The binder covered a largely hydrophobic helical surface on a late embryogenesis abundant protein containing an LEA-2 subgroup domain, along with the edges of a nearby strand and loop. Every structure and binding verdict here came from computation, not experiment.

Target: MRRALLAGGLMAVTGLGGLSGCATMPATAARPVQPPKVELQRVEIAHYWPFYLDTKERRGSPLDLAFVFGLENPNDTTVTLEELRFTVAFEPGFEVNTVSVYERMSIPPRTTNQLRVHAAFDAYTTLLSLLVTGGFRLQEAGLKAPDQVKAWWEKVSDFGFEIAVTNGMATFRTDRGDSLAQFQGTFPKK

Starting binder: NNPSLFFDDDFSDQLEVVFEQMKKSMRKYMREKKGSGGGDDDEEFDKKFRKYKSMFIDELRELLGQ

Computed backbone of the complex, before any changes:
């Protein structure tokens, strides 16, 4: 059985497009763009300071986490990253930061590139974020916000708690308009 | 809109924005905890939120040394 051999006949059919008008323009490019794939490959500590928090001076230890994403282009044409955004959550459900990157990166056909995205934290602003977005969850769990922040800073060097990327969205420019990729991930991986 | 900007400046105008963010976050959490079919009594939600709001204000005062 040799049906695939007659793809040349397929080319002739698509070229003259008894096809719907929507298919005429893409005789060779009838396929819609496949969304590029975004994967969290790892998290790295780019900069770390032992826990320090002084609420009266409004100062806390800095922390810089680098999120390494694989960006896979499954298409046979180049795509360009325009924007990547995501939420960082520490230990189940405590959203501590939202990150947006406006990076123009072209990804060749059928190639995976890496993107390293830095998220900066400090213990003081993390405490404030935790109180606003998660204070009721801490209250129900019988936890104090400063104690939770201290626990994170003391455990992060060994990745002793789960770091999550949630609500991930990346916008890619293609030769056929924008393509959106949703993503999520956790680190450490199981 | 940004919690860190709120704590650096005028409390009165920014507090109402923060309270709305806190209310939205709490309502989302309670829906997720109960699932889509388990909506709670609005009166009970308001009572819990007032308690949480009071505790947040106390914590904020302590953080700012007021």
């Amino acid at each position: 059985m040799r049906r695939a051999l007659l793809a040349g006949g397929l080319m002739a059919v698509t070229g003259l497009g008894g096809l719907s008008g929507c298919a005429t323009m893409p005789a060779t490019a009838a396929r819609p763009v496949q969304p590029p794939k975004v994967e969290l490959q790892r998290v790295e500590i780019a900069h770390y300071w032992p826990f320090y928090l002084d609420t009266k001076e409004r100062r806390g230890s800095p922390l810089d986490l680098a999120f390494v994403f694989g960006l896979e282009n499954p298409n046979d044409t180049t795509v360009t990253l325009e924007e990547l955004r995501f939420t960082v959550a520490f230990e189940p459900g405590f959203e501590v930061n939202t990150v947006s990157v406006y990076e123009r990166m072209s990804i060749p056909p059928r190639t995976t590139n890496q993107l390293r995205v830095h998220a900066a934290f400090d213990a003081y602003t993390t405490l404030l974020s935790l109180l606003v977005t998660g204070g009721f969850r801490l209250q129900e769990a019988g936890l104090k916000a400063p104690d939770q922040v201290k626990a994170w800073w003391e455990k992060v060097s060994d990745f002793g708690f789960e770091i999550a990327v949630t609500n991930g969205m990346a916008t890619f420019r293609t030769d056929r308009g924008d393509s959106l990729a949703q993503f999520q991930g956790t680190f450490p991986k199981k | 809109n940004n919690p860190s900007l709120f704590f650096d400046d005028d409390f009165s105008d920014q507090l109402e924005v923060v309270f709305e963010q806190m209310k939205k976050s709490m309502r989302k959490y309670m829906r997720e905890k109960k699932g889509s079919g388990g909506g709670d009594d609005d009166e009970e939600f308001d009572k819990k939120f007032r308690k949480y709001k009071s505790m947040f204000i106390d914590e904020l005062r302590e953080l700012l040394g007021q």

Each candidate was made from, and compared with, the best design so far, called the reference. Changed residues always belong to the binder, and the residues they touch belong to the target.

The first candidate changed lysine 33 to serine, where the lysine had formed a salt bridge with target Glu140. Predicted affinity was about the same, so the reference stayed. Ser33 made no steady contact, and binder Ser25 left target Phe136. The salt bridge appeared dispensable.

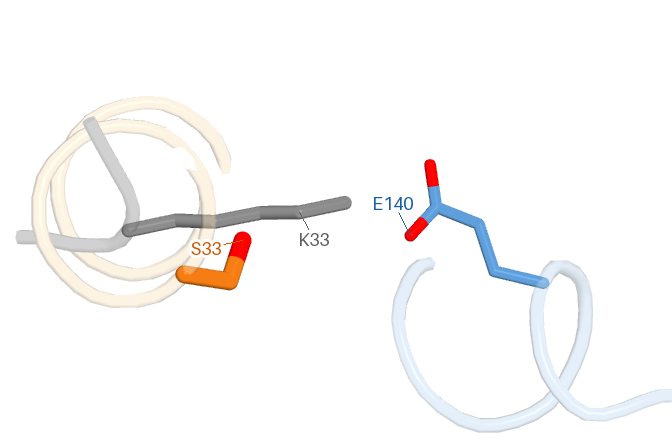
Lysine 33 to serine near Glu140, with the old side chain gray, the new one orange and target residues blue. These views use one predicted model apiece and draw its polar contacts as dashes; the description keeps to bonds found in a majority of the models.

Next came tyrosine 29 to aspartate, lysine 51 to histidine and methionine 55 to serine. Tyr29 had packed against Phe136 and Arg137 and hydrogen-bonded to Glu140; Lys51 had grazed Gln139, and Met55 had rested on it. The score hardly moved, and none was kept. Asp29 retained the packing without the hydrogen bond, His51 still grazed Gln139, and Ser55 hydrogen-bonded to it. Binder Tyr52 lost its bond to the Gly135 backbone. Gains and losses may have balanced.

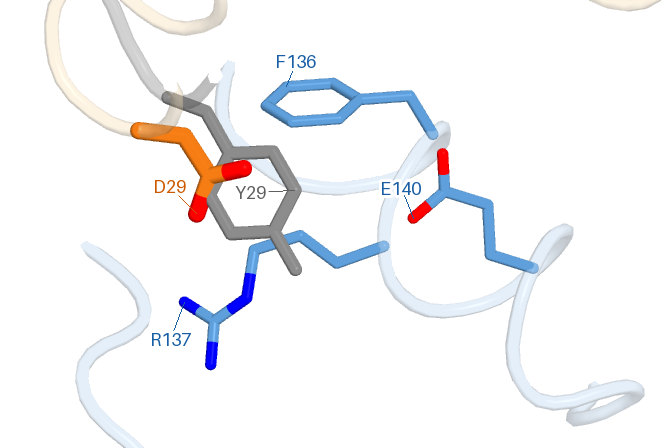
Tyrosine 29 to aspartate, with target Phe136, Arg137 and Glu140.

Another candidate combined methionine 26 to tyrosine, tyrosine 29 to glutamine and tyrosine 52 to tryptophan. All the old residues had touched Phe136, and Tyr52 had also packed on Gly135 and hydrogen-bonded to the backbone of Leu131 and Gly135. It was predicted to bind more weakly and was dropped. Its placement was uncertain, so crowding around Phe136 remained only a guess.

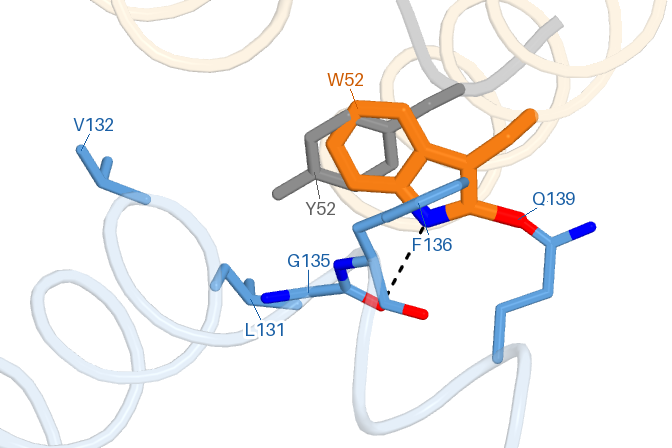
Tyrosine 52 to tryptophan, with target Leu131, Gly135 and Phe136.

Lysine 33 to tyrosine, lysine 51 to threonine and tyrosine 52 to phenylalanine altered the contacts with Glu140, Gln139 and the target helix backbone, respectively. The computed result was neutral, leaving the reference in place. Tyr33 and Thr51 found no stable partner, and binder Leu63 left Leu127. Phe52 still packed on Gly135 and Phe136, suggesting that the ring mattered more than its hydroxyl.

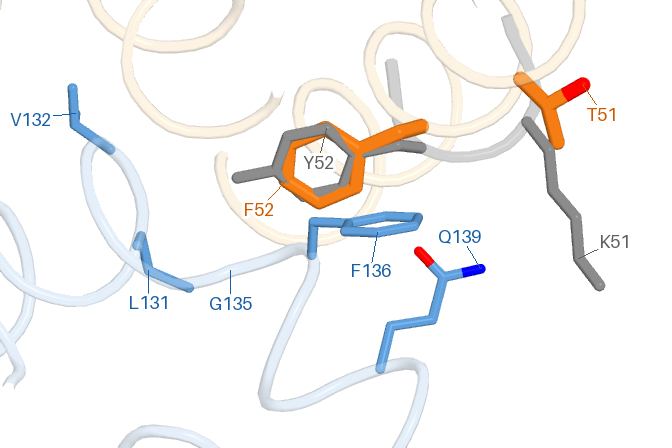
Tyrosine 52 to phenylalanine and lysine 51 to threonine, with target Gly135, Phe136 and Gln139.

Lysine 33 to methionine removed the charge that paired with Glu140. Predicted affinity stayed roughly level, and the change was not adopted. Met33 made no lasting contact, further evidence that this position contributed little.

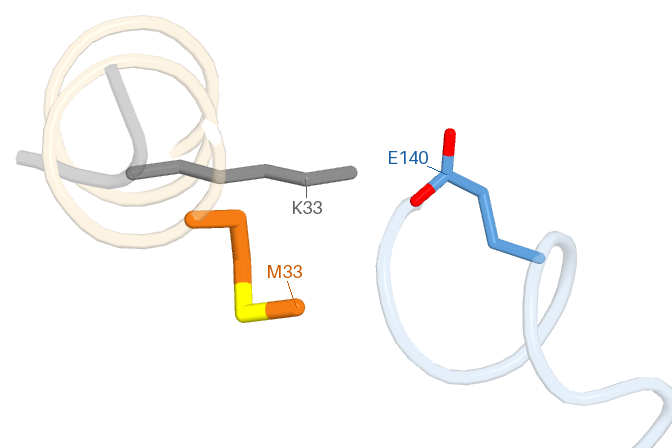
Lysine 33 to methionine near target Glu140.

Methionine 22 to isoleucine replaced a first-helix residue lying against Val132. The candidate was predicted to bind more tightly and became the reference. Ile22 touched the same valine, although binder Tyr29 and Tyr52 lost their hydrogen bonds to Glu140 and Gly135, respectively. The stiffer, beta-branched side chain may have fitted the valine more closely.

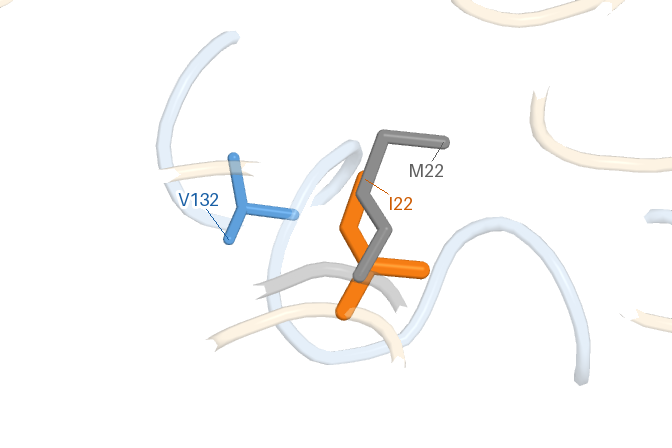
Methionine 22 to isoleucine beside target Val132.

Serine 25 to histidine enlarged a residue that had touched Thr133 and Phe136 in the starting design. Predicted affinity was higher, and the change was carried forward. His25 packed on Thr133 and Glu95, so its polar ring probably helped by spanning the space between the target's helix and strand.

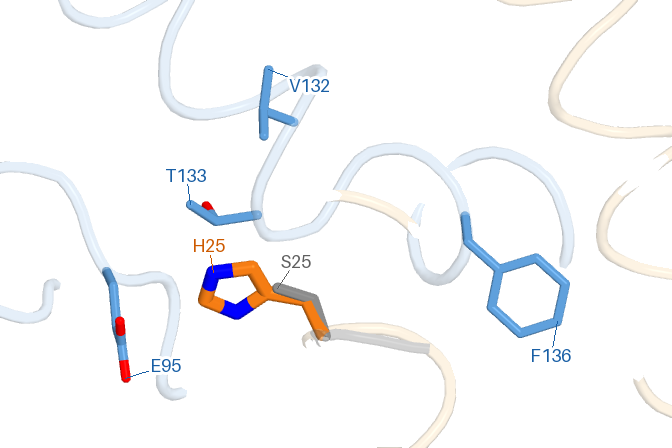
Serine 25 to histidine, with target Glu95, Thr133 and Phe136.

Lysine 28 to arginine, phenylalanine 56 to leucine and leucine 63 to valine came together. Lys28 had paired with Glu95, Phe56 had packed on Leu131, and Leu63 on Thr55 and Leu127. This candidate was inferior by the score and was discarded. Arg28 and Leu56 kept those partners, but Val63 reached only Thr55. Smaller hydrophobic side chains may have loosened the packing, though no change was isolated.

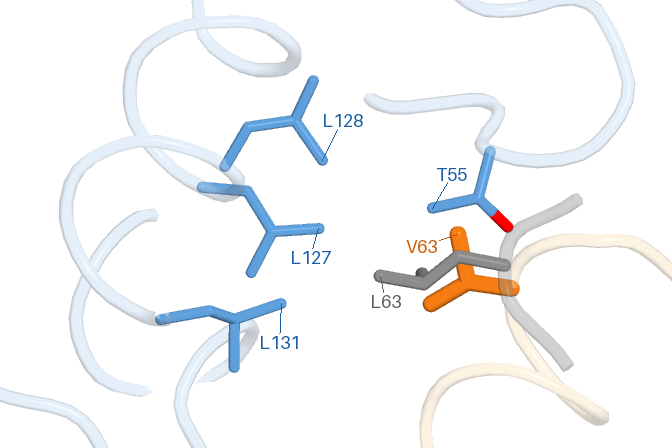
Leucine 63 to valine, with target Thr55, Leu127, Leu128 and Leu131.

Lysine 51 to arginine kept the charge on a residue that only brushed Gln139. It was computed to be neutral and was left out. Arg51 remained equally peripheral, and binder Lys33 lost its salt bridge to Glu140 at no apparent cost.

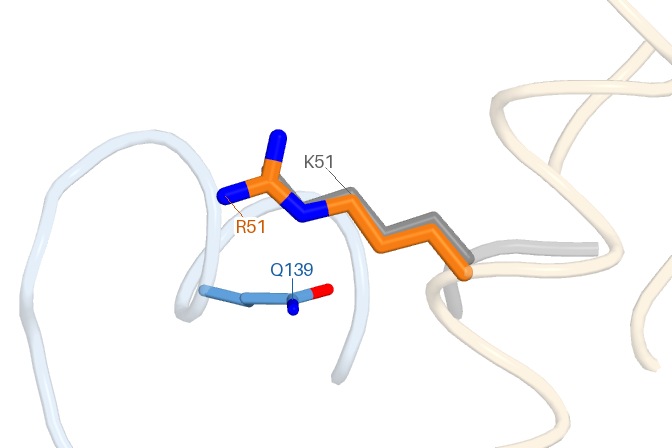
Lysine 51 to arginine near target Gln139.

Lysine 28 to arginine was then joined by methionine 30 to tyrosine and glutamate 59 to isoleucine. Lys28 had paired with Glu95, Met30 had no steady partner, and Glu59 had lain on Leu131. The combination was superior by the score and became the reference. Arg28 kept the salt bridge, Tyr30 packed on Phe136 and Glu140 and hydrogen-bonded to the latter, and Ile59 gave Leu131 a nonpolar neighbor. Binder Lys33 and Lys48 lost their salt bridges to Glu140. Better hydrophobic coverage plausibly helped, but the credit could not be divided.

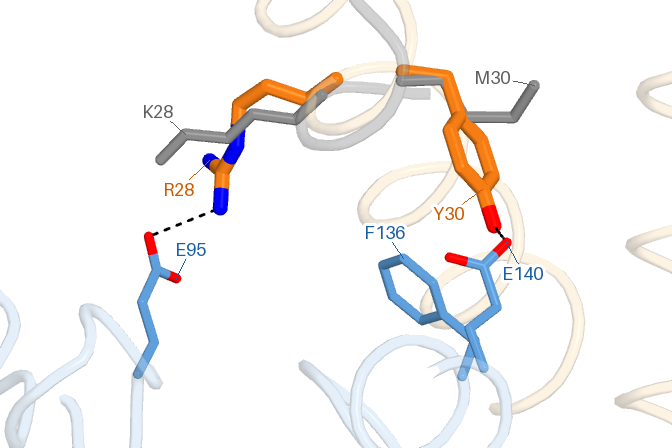
Methionine 30 to tyrosine and lysine 28 to arginine, with target Glu95, Phe136 and Glu140.

Leucine 63 to phenylalanine enlarged a second-helix residue then touching only Thr55. Predicted affinity was essentially unchanged, so leucine stayed. Phe63 also reached Leu127, Leu128 and Leu131, and the contacts did not explain why this brought no gain.

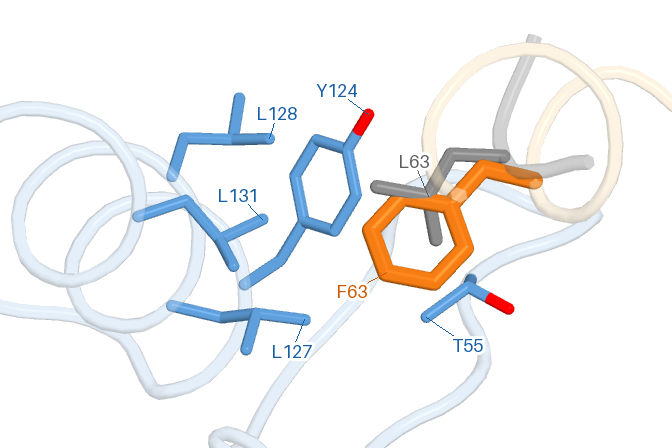
Leucine 63 to phenylalanine, with target Thr55, Leu127, Leu128 and Leu131.

Methionine 26 to glycine removed a side chain that lay against Phe136. The change was computed to be unfavorable and was rejected. Gly26 scarcely reached the ring. Binder Ile22 gained contact with Phe136, and binder Tyr29 and Lys33 with Glu140, evidently without making up the loss. Glycine may also have destabilized the helix.

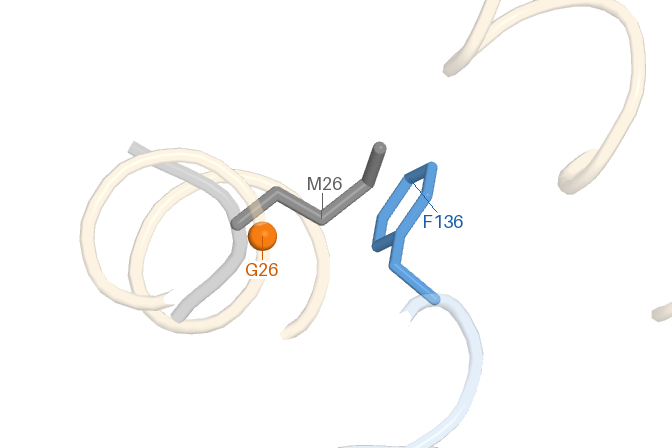
Methionine 26 to glycine beside target Phe136.

Isoleucine 22 to leucine moved the branch point of the side chain facing Val132. Predicted affinity was lower, and isoleucine was retained. Leu22 still touched Val132. Since isoleucine had also outscored methionine, shape seemed to matter beyond hydrophobicity.

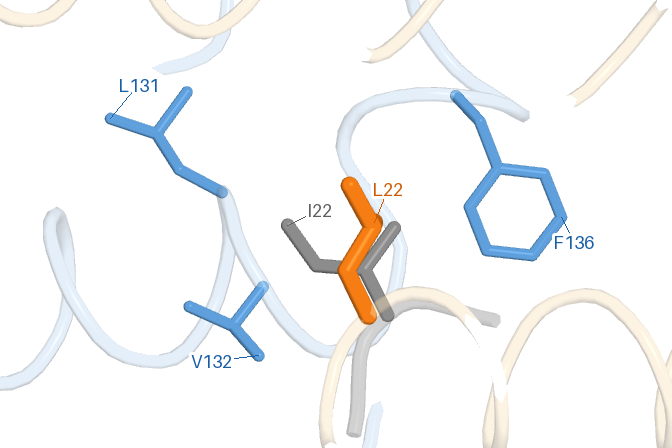
Isoleucine 22 to leucine, with target Leu131, Val132 and Phe136.

Methionine 26 to leucine, methionine 55 to glycine and leucine 64 to phenylalanine altered residues that had packed on Phe136, packed on Gln139 and skimmed Arg58, respectively. The candidate was predicted to bind far more weakly and was set aside. No reliable binding arrangement emerged. A poorer fit at Phe136 or a glycine-weakened helix were possible, unproven causes.

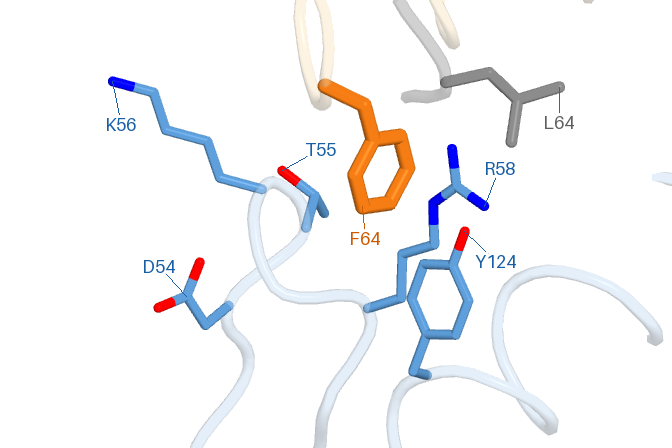
Leucine 64 to phenylalanine, laid onto the earlier design's pose, with target Thr55, Arg58 and Tyr124.

Glycine 65 to alanine changed a residue near the binder's C-terminus with no steady target contact. The score was about equal, and glycine remained. Ala65 also stayed clear of the target, which probably explained the indifference.

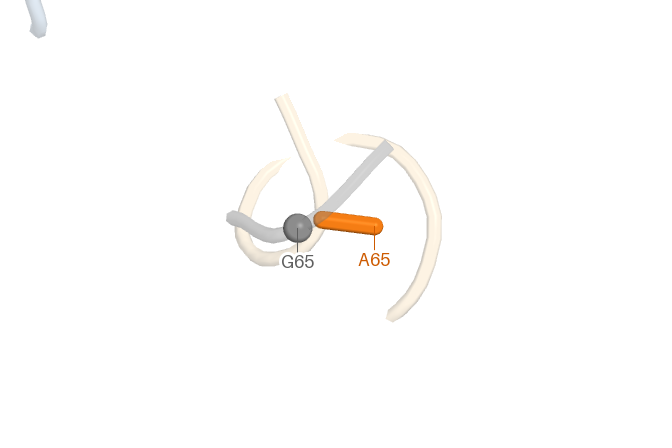
Glycine 65 to alanine, with no target residue close enough to draw.

Arginine 28 to glycine, tyrosine 30 to valine and phenylalanine 56 to leucine shortened the residues contacting Glu95, Phe136 with Glu140, and Leu131 with Val132, respectively. Predicted affinity was much lower, and the reference held. Gly28 and Val30 had no steady partners, and Leu56 kept only Leu131. The combined loss of a salt bridge and aromatic packing was the likely cause.

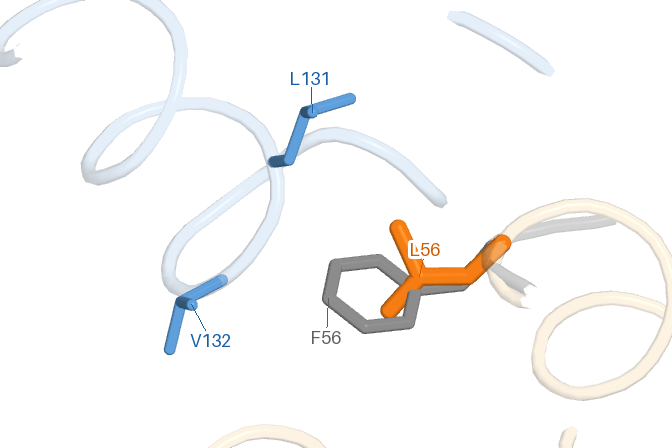
Phenylalanine 56 to leucine, with target Leu131 and Val132.

Glutamate 62 to lysine reversed a charge that had no regular target partner. The computed effect was negligible, and it was not kept. Lys62 found no partner either, so charge here seemed unimportant.

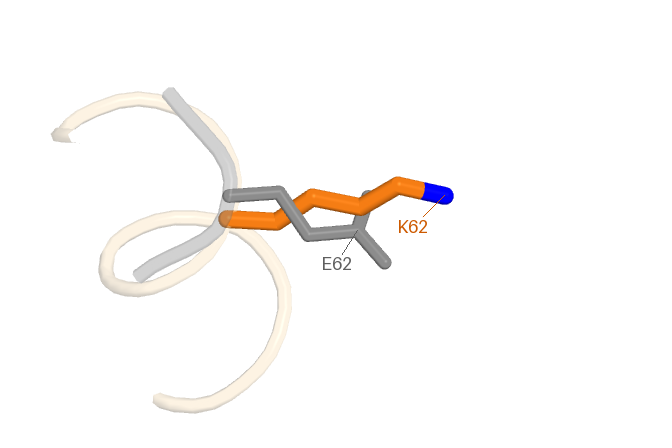
Glutamate 62 to lysine, with no target residue close enough to draw.

The best design carried Ile22, His25, Arg28, Tyr30 and Ile59. It was predicted to bind far more tightly than the starting design, with a confidently modelled interface.

Final binder: NNPSLFFDDDFSDQLEVVFEQIKKHMRRYYREKKGSGGGDDDEEFDKKFRKYKSMFIDILRELLGQ

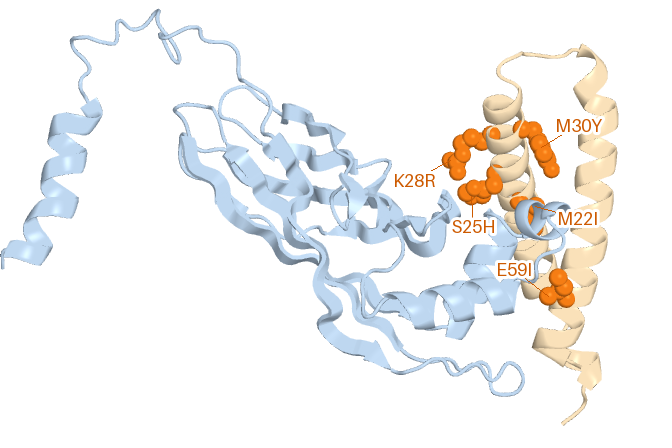
The whole final complex, with the target pale blue, the binder pale orange and the changed side chains as orange spheres.

The predictions favored close hydrophobic coverage of target Leu131, Val132 and Phe136, bordered by polar contacts. On the binder's first helix, that meant isoleucine at 22 against Val132, histidine at 25 against Thr133 and methionine at 26 against Phe136. The best design also had a positive charge at 28 for Glu95 and tyrosine at 30 for Phe136 and Glu140. Its second helix offered aromatic rings at 52 and 56, over Gly135 and Phe136 and over Leu131 and Val132, plus isoleucine at 59 on Leu131. Support for positions 28, 30, 52, 56 and 59 came only from combined changes.

The predictions disfavored leucine at 22, glycine at 26, and combinations that put glycine into a helix or shrank Phe56. The substitutions tried at 33, 51, 62 and 65, and extra bulk at 63, offered no computed gain.